# Tuning a nanobody against a single-stranded DNA-binding protein

The target was a single-stranded DNA-binding protein from Actinomycetes: MSNPFNNGTIVGNAAREPKIFEHANGGATVKLNVYARNTFKNKSTGKVESEIVELTGYVADAKNLGVFGCIGAGDRVAVSYSLKTDNYTDKDGNKHYPLVARIDTVQLIDSKKESEARAARRENSADNAAANDSEEVPF

The starting nanobody, numbered sequentially rather than by an antibody scheme, was: QVQLVESGGGLVQPGGSLRLSCAASRSLSDFFYVGWYRQAPGKERESVASHAKYFSPAYADSVKGRFTISRDNAKNTVYLQMNSLKPEDTAVYYCTTAEDDDPRLSWGQGTQVTVSS

Every structure and outcome here came from computer prediction, and none was measured at the bench.

## 1. S50A

We begin with S50A in CDR2, which was predicted to bind far worse. The serine had hydrogen-bonded to the target's H23 and the backbone of A24, and without its hydroxyl the nanobody could not be placed reliably. That small polar group probably helped anchor CDR2. The starting design stayed as our reference, the best so far.

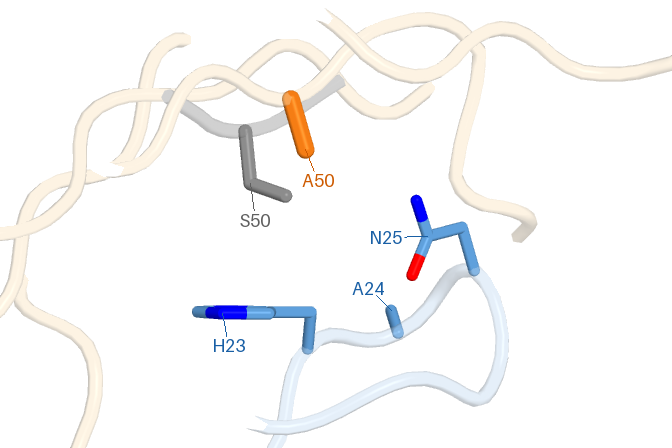
S50A beside target H23, A24 and N25, with the old side chain in gray, the new one in orange and target residues in blue. Only one of the repeated predictions is pictured each time, with dashes for its possible hydrogen bonds; a bond that most other predictions lack is treated as absent in the text.

## 2. D100T

With D100T in CDR3, predicted affinity fell steeply, and no trustworthy pose emerged. The aspartate had bonded to target K31 through its backbone. Threonine has that backbone too, but its branch close to the main chain may have disturbed the loop. The reference stood.

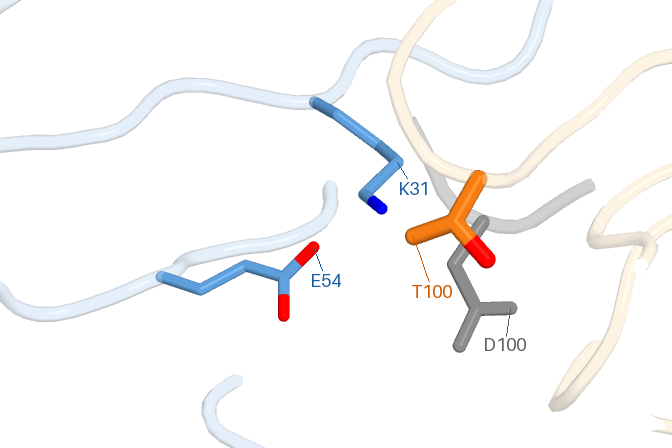
D100T with target K31 and E54.

## 3. S29D, F32M and D101G

Computed binding dropped sharply with S29D and F32M in CDR1 plus D101G in CDR3, and the pose became uncertain. Binder F32 had rested on target F21, T29, K31 and T56, and binder S29 on target Y88. Glycine removed a negative charge near target E54, but any relief was perhaps outweighed by a floppier loop or the missing ring. We could not separate the three effects, and kept the reference.

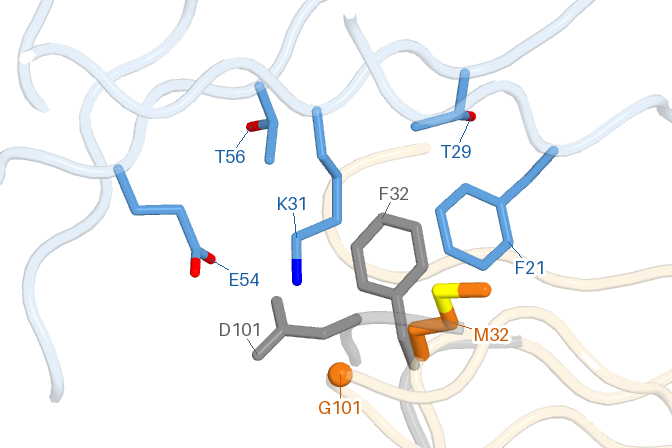
F32M and D101G laid onto the earlier pose, with target F21, T29, K31, E54 and T56.

## 4. S50R and Y54E

The CDR2 pair S50R and Y54E was predicted to diminish binding greatly, leaving no dependable pose. Arginine may have been too large for the serine's place beside target H23 and A24. Binder Y54 had packed against target T56, D86 and V100, so glutamate there risked repulsion from D86. Neither substitution was kept.

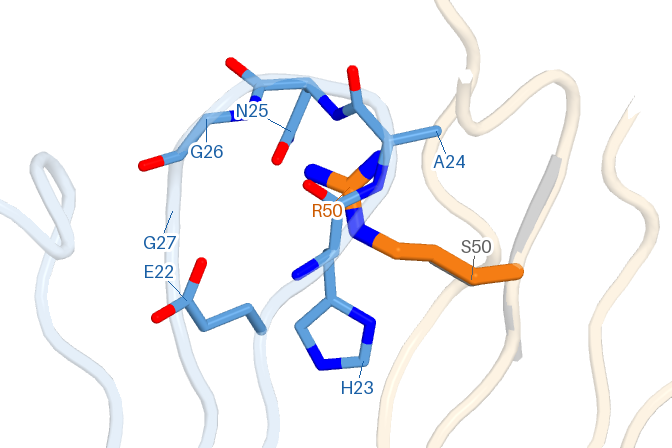
S50R laid onto the earlier pose, beside the target stretch from E22 to G27.

## 5. Y54N and A58R

Y54N with A58R, also in CDR2, was predicted to be strongly deleterious. Again the complex was unresolved. Asparagine offered less packing surface than tyrosine, while arginine put a long chain where alanine had nestled against target H23 and N25. Crowding was plausible, though either substitution could have been responsible. The reference held.

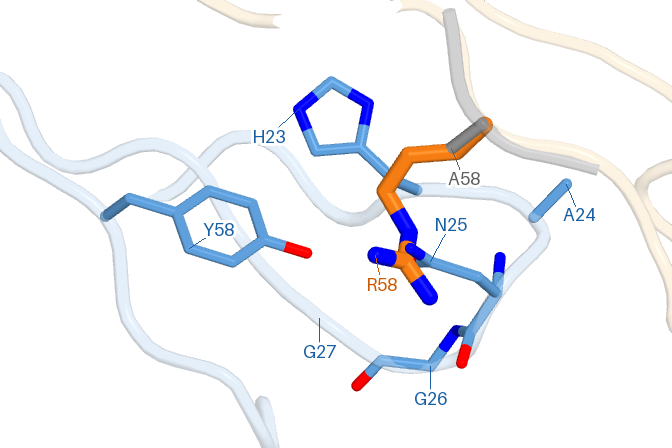
A58R laid onto the earlier pose, with target H23 through G27 and Y58.

## 6. S27D and Y59N

Predicted affinity rose with S27D in CDR1 and Y59N in CDR2. Serine 27 had made no lasting contact, whereas aspartate packed against target K91. Position 59 only grazed target A24 and N25 before and after, and binder D100 lost its backbone bond to target K31. An acid beside a lysine was an attractive explanation, but the substitutions were not tested separately. This pair gave us a new reference.

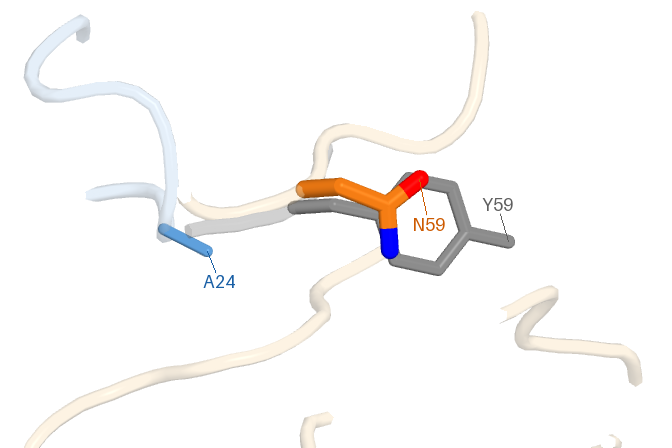
Y59N next to target A24.

## 7. F32I and Y33F

In CDR1, F32I with Y33F sent computed binding far down, with no credible pose. Binder Y33 had packed on target F21 and H23 and hydrogen-bonded to the backbone of E22. Phenylalanine kept its ring but not its hydroxyl, while isoleucine removed the flat face that binder F32 had offered to target F21 and its neighbors. Either loss might have mattered, and we kept the reference.

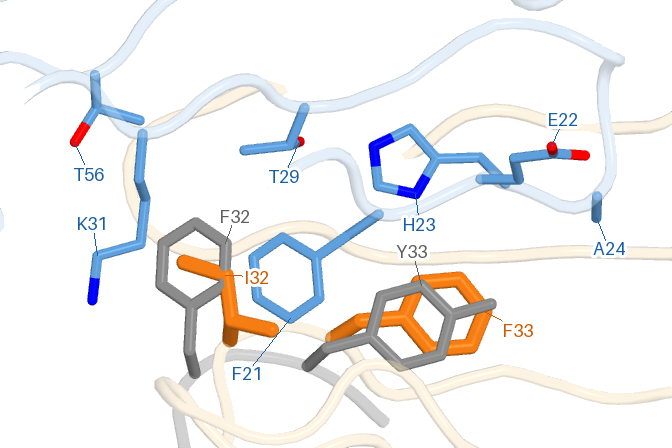
F32I and Y33F with target F21, E22, H23, A24, T29, K31 and T56.

## 8. D100Q

D100Q alone was predicted to bind worse. In the reference, this aspartate formed a salt bridge with target K31, despite lying near the like-charged target E54. Glutamine gave up the bridge and made a backbone bond to K31. Elsewhere, binder N73 gained a bond to the backbone of target T89, and binder S50 stopped packing on target H23. The exchange apparently did not pay here, so the aspartate stayed.

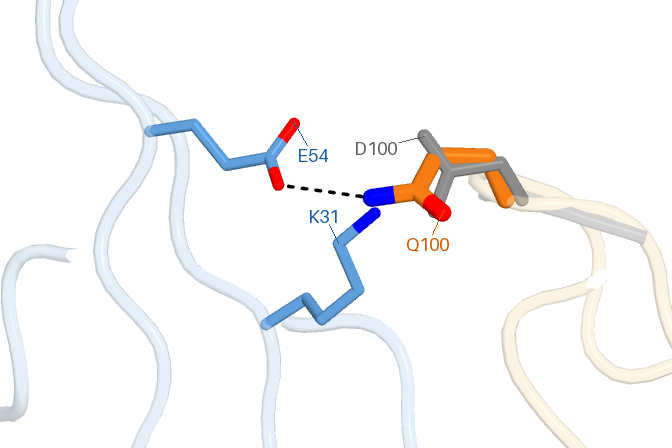
D100Q with target K31 and E54.

## 9. F32T, K53R and N59K

F32T in CDR1, with K53R and N59K in CDR2, brought a large fall in predicted affinity and no reliable placement. Binder K53 had only brushed target D86, and binder N59 was similarly peripheral. That made the loss of F32's broad packing the leading suspect, without proving it. The reference was unchanged.

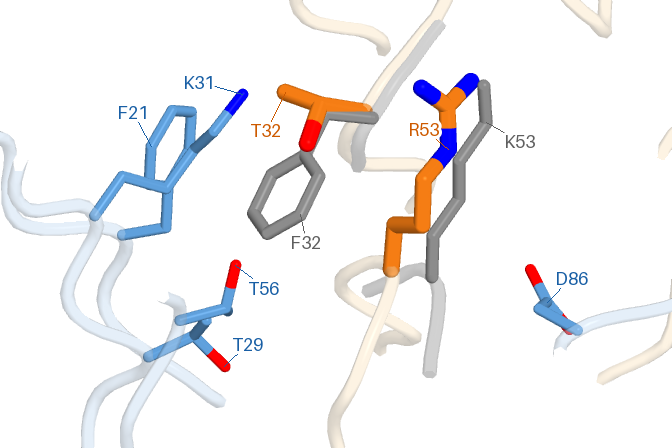
F32T and K53R laid onto the earlier pose, with target F21, T29, K31, T56 and D86.

## 10. P103N

Computed binding went down with P103N in CDR3. Proline had lain against target K19, I20 and F21. Asparagine bonded to the I20 backbone but packed only on F21. Binder D100 regained its backbone bond to target K31, yet both D100 and D101 lost their salt bridges to that lysine. A compact nonpolar residue seemed better suited to this strand, and we retained proline.

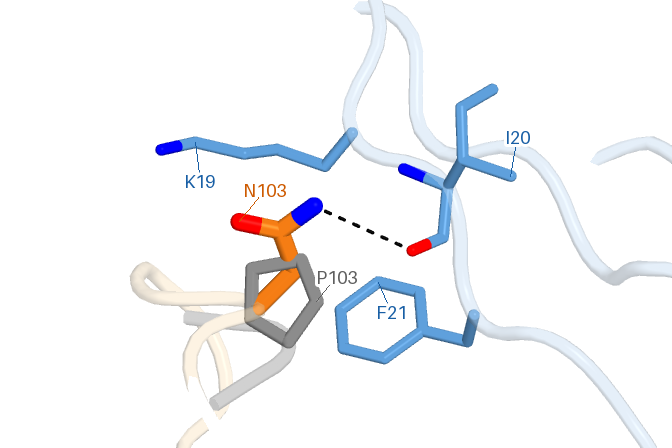
P103N against target K19, I20 and F21.

## 11. S29F and Y33S

S29F with Y33S in CDR1 was predicted to be neutral. Phenylalanine kept the contact with target Y88 and added D90, while serine lost the tyrosine's hold on target F21, E22 and H23. Binder S50 also let go of H23, but CDR3 gained backbone bonds to target K19 and K31. Gains and losses may have canceled, and the reference remained.

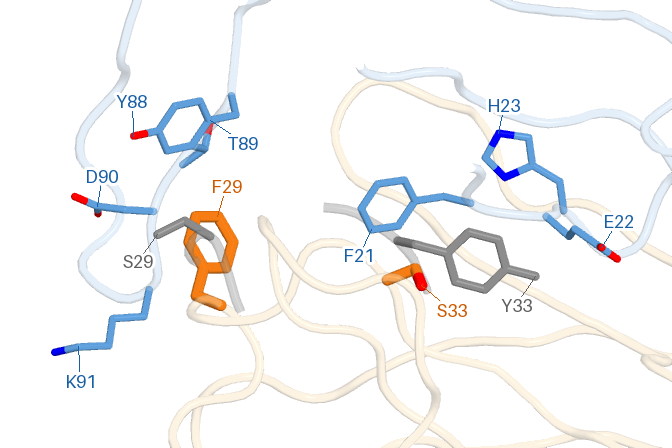
S29F and Y33S with target F21 through H23 and Y88 through K91.

## 12. Y33M

Y33M was predicted to boost binding. Methionine still packed on target F21 and H23, although the bond to the E22 backbone disappeared. Binder F55 now reached H23, and binder N73 and D100 gained hydrogen bonds to target T89 and K31. Meanwhile, binder S50 lost H23 and binder F32 lost target T56. A flexible nonpolar chain perhaps let the surrounding loops settle better. This design became the reference.

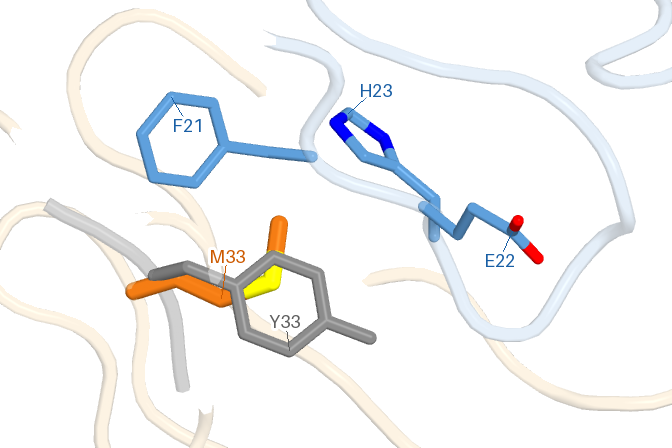
Y33M beside target F21, E22 and H23.

## 13. S29K and S50I

Predicted affinity plunged with S29K and S50I, and the nanobody adopted a different pose. Position 29 lost target Y88, and position 50 traded its bond to the backbone of target A24 for packing on target A73 and G74. Like alanine and arginine, isoleucine could not supply a small hydroxyl, which may explain the departure, though the lysine could have contributed. We kept neither.

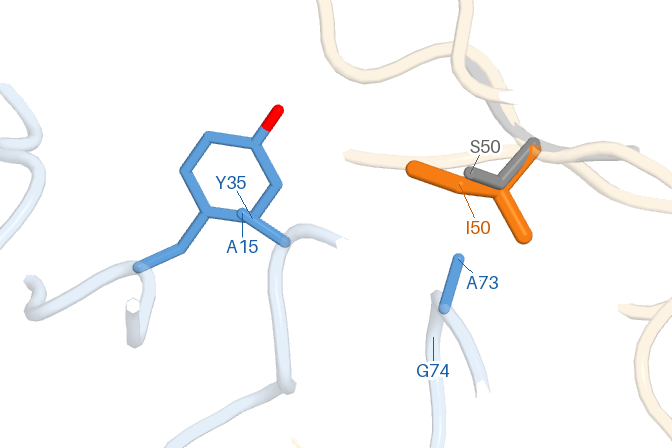
S50I with the old binder laid onto the new pose, near target A15, Y35, A73 and G74.

## 14. D100E and P103V

D100E and P103V left computed binding about level. Glutamate preserved both the salt bridge and the backbone bond to target K31, but came close to the negative target E54. Valine packed on target K19 and F21, missing only I20. Keeping the acid and the compact nonpolar shape seemed sufficient, but gave no reason to replace the reference.

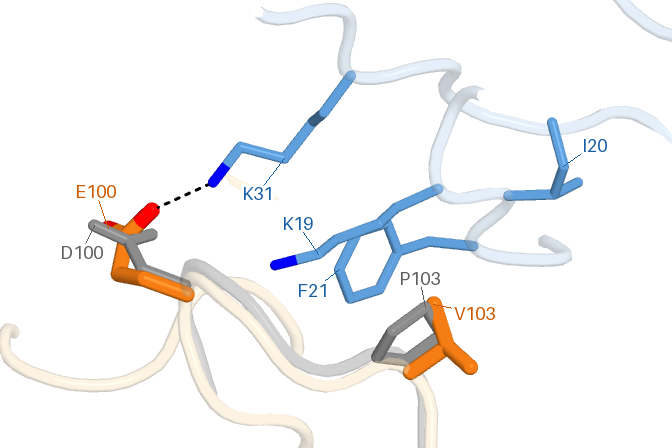
P103V and D100E with target K19, I20, F21 and K31.

## 15. K53R, Y54Q and D100Q

The combination of K53R, Y54Q and D100Q was predicted to bind better. Where lysine had scarcely reached target D86, arginine formed a salt bridge and packed on both D86 and Y88. Binder Q54 preserved the tyrosine's packing on target D86 and V100. Binder Q100 kept the backbone bond to target K31 and replaced the salt bridge with another hydrogen bond, while binder M33 lost target H23.

Notice that D100Q alone had lowered predicted affinity in an earlier background. The arginine was thus a plausible source of the gain, though no variant isolated it. All three entered the new reference.

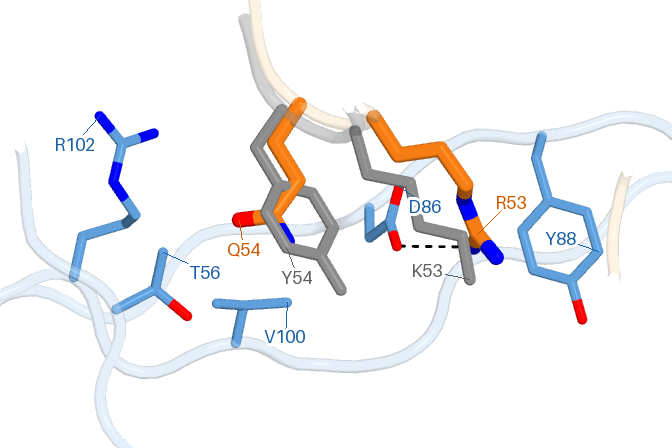
Y54Q and K53R with target T56, D86, Y88, V100 and R102.

## 16. F55I and A58N

F55I with A58N in CDR2 was predicted to be deleterious. The phenylalanine had spanned target H23, T29, T56, Y58 and R102, whereas isoleucine reached only H23 and Y58. Binder N58 added hydrogen bonds to the backbone of target A24 and N25, but these apparently could not make up for the lost packing. The reference stayed.

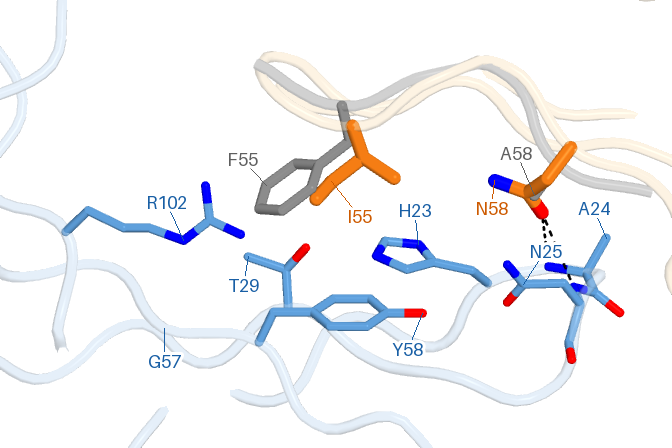
F55I and A58N with target H23, A24, N25, T29, G57, Y58 and R102.

## 17. F32I and F55Y

Computed binding fell a long way with F32I and F55Y, and the pose shifted. Isoleucine retained target F21 and K31 but lost T29. Tyrosine packed on target Y58 and R102 and hydrogen-bonded to R102, but left H23, T29 and T56. Both positions had therefore come away from T29, suggesting that the two phenylalanines together seated the nanobody on this strand. Both remained in the reference.

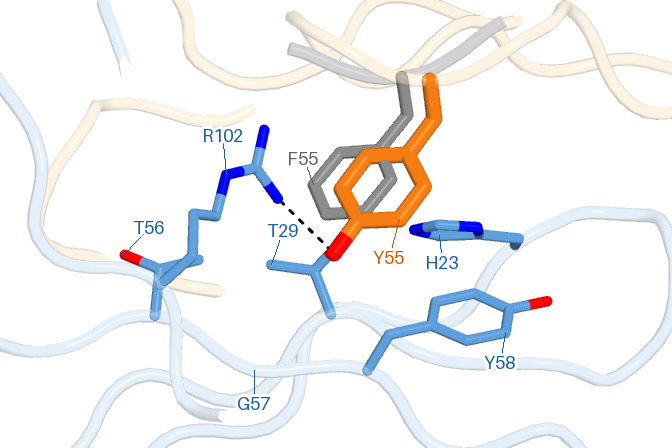
F55Y among target H23, T29, T56, G57, Y58 and R102.

## 18. D27S and A58Q

D27S with A58Q was predicted to bind much worse, in a different pose. Restoring serine lost the contact with target K91. Position 58 left target N25 and only skimmed target A15, R16 and Y35. Earlier designs had held the usual pose with serine at 27, so crowding by glutamine was the likelier cause of the move. We kept the reference.

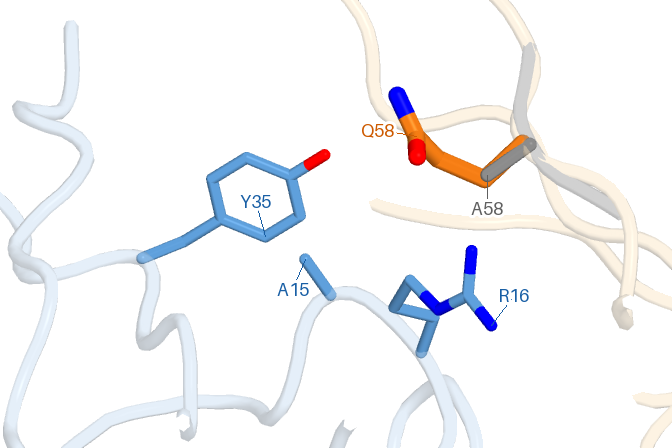
A58Q with the old binder laid onto the new pose, near target A15, R16 and Y35.

## What this target wants from a binder

The best design came from trial 15 and carried S27D, Y33M, K53R, Y54Q, Y59N and D100Q. It had a confidently modelled interface and was predicted to bind far better than the start.

Its sequence was: QVQLVESGGGLVQPGGSLRLSCAASRDLSDFFMVGWYRQAPGKERESVASHARQFSPANADSVKGRFTISRDNAKNTVYLQMNSLKPEDTAVYYCTTAEQDDPRLSWGQGTQVTVSS

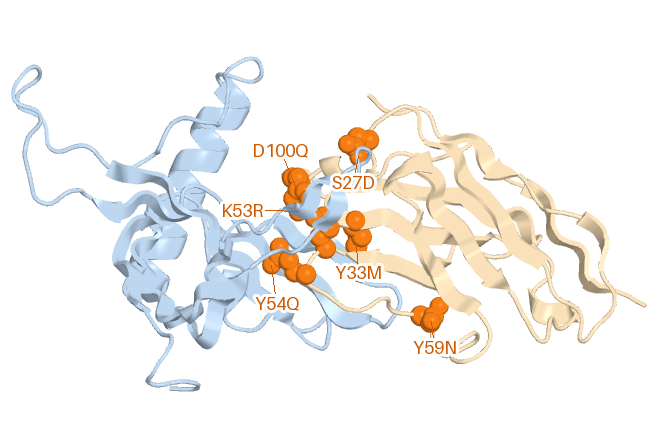
The whole final complex, with the target in pale blue, the binder in pale orange and side chains that differ from the start as orange spheres.

The predictions favored a nonpolar core over the target's strands. Binder F32 covered target F21, T29 and K31, and binder F55 stretched from target H23 to R102. Every variant replacing either ring lost predicted affinity, although each carried other substitutions too. Around target F21, the preference was for flexible methionine at binder position 33 and a compact nonpolar residue, proline or possibly valine, at 103.

Beside the target's A24 and N25 loop, the predictions favored small residues: serine at binder position 50 for its hydrogen bond, and alanine at 58. At the rim, they favored complementary charges, with binder D27 near target K91 and binder R53 against target D86, though both arrived with other substitutions. Binder position 100 seemed to need an unbranched start to its side chain and a polar tip for target K31, with glutamine's value depending on context.

The changes to avoid, by these predictions, were removing the hydroxyl at binder position 50, long side chains at 58, threonine at 100, and trading broad packing for an extra hydrogen bond.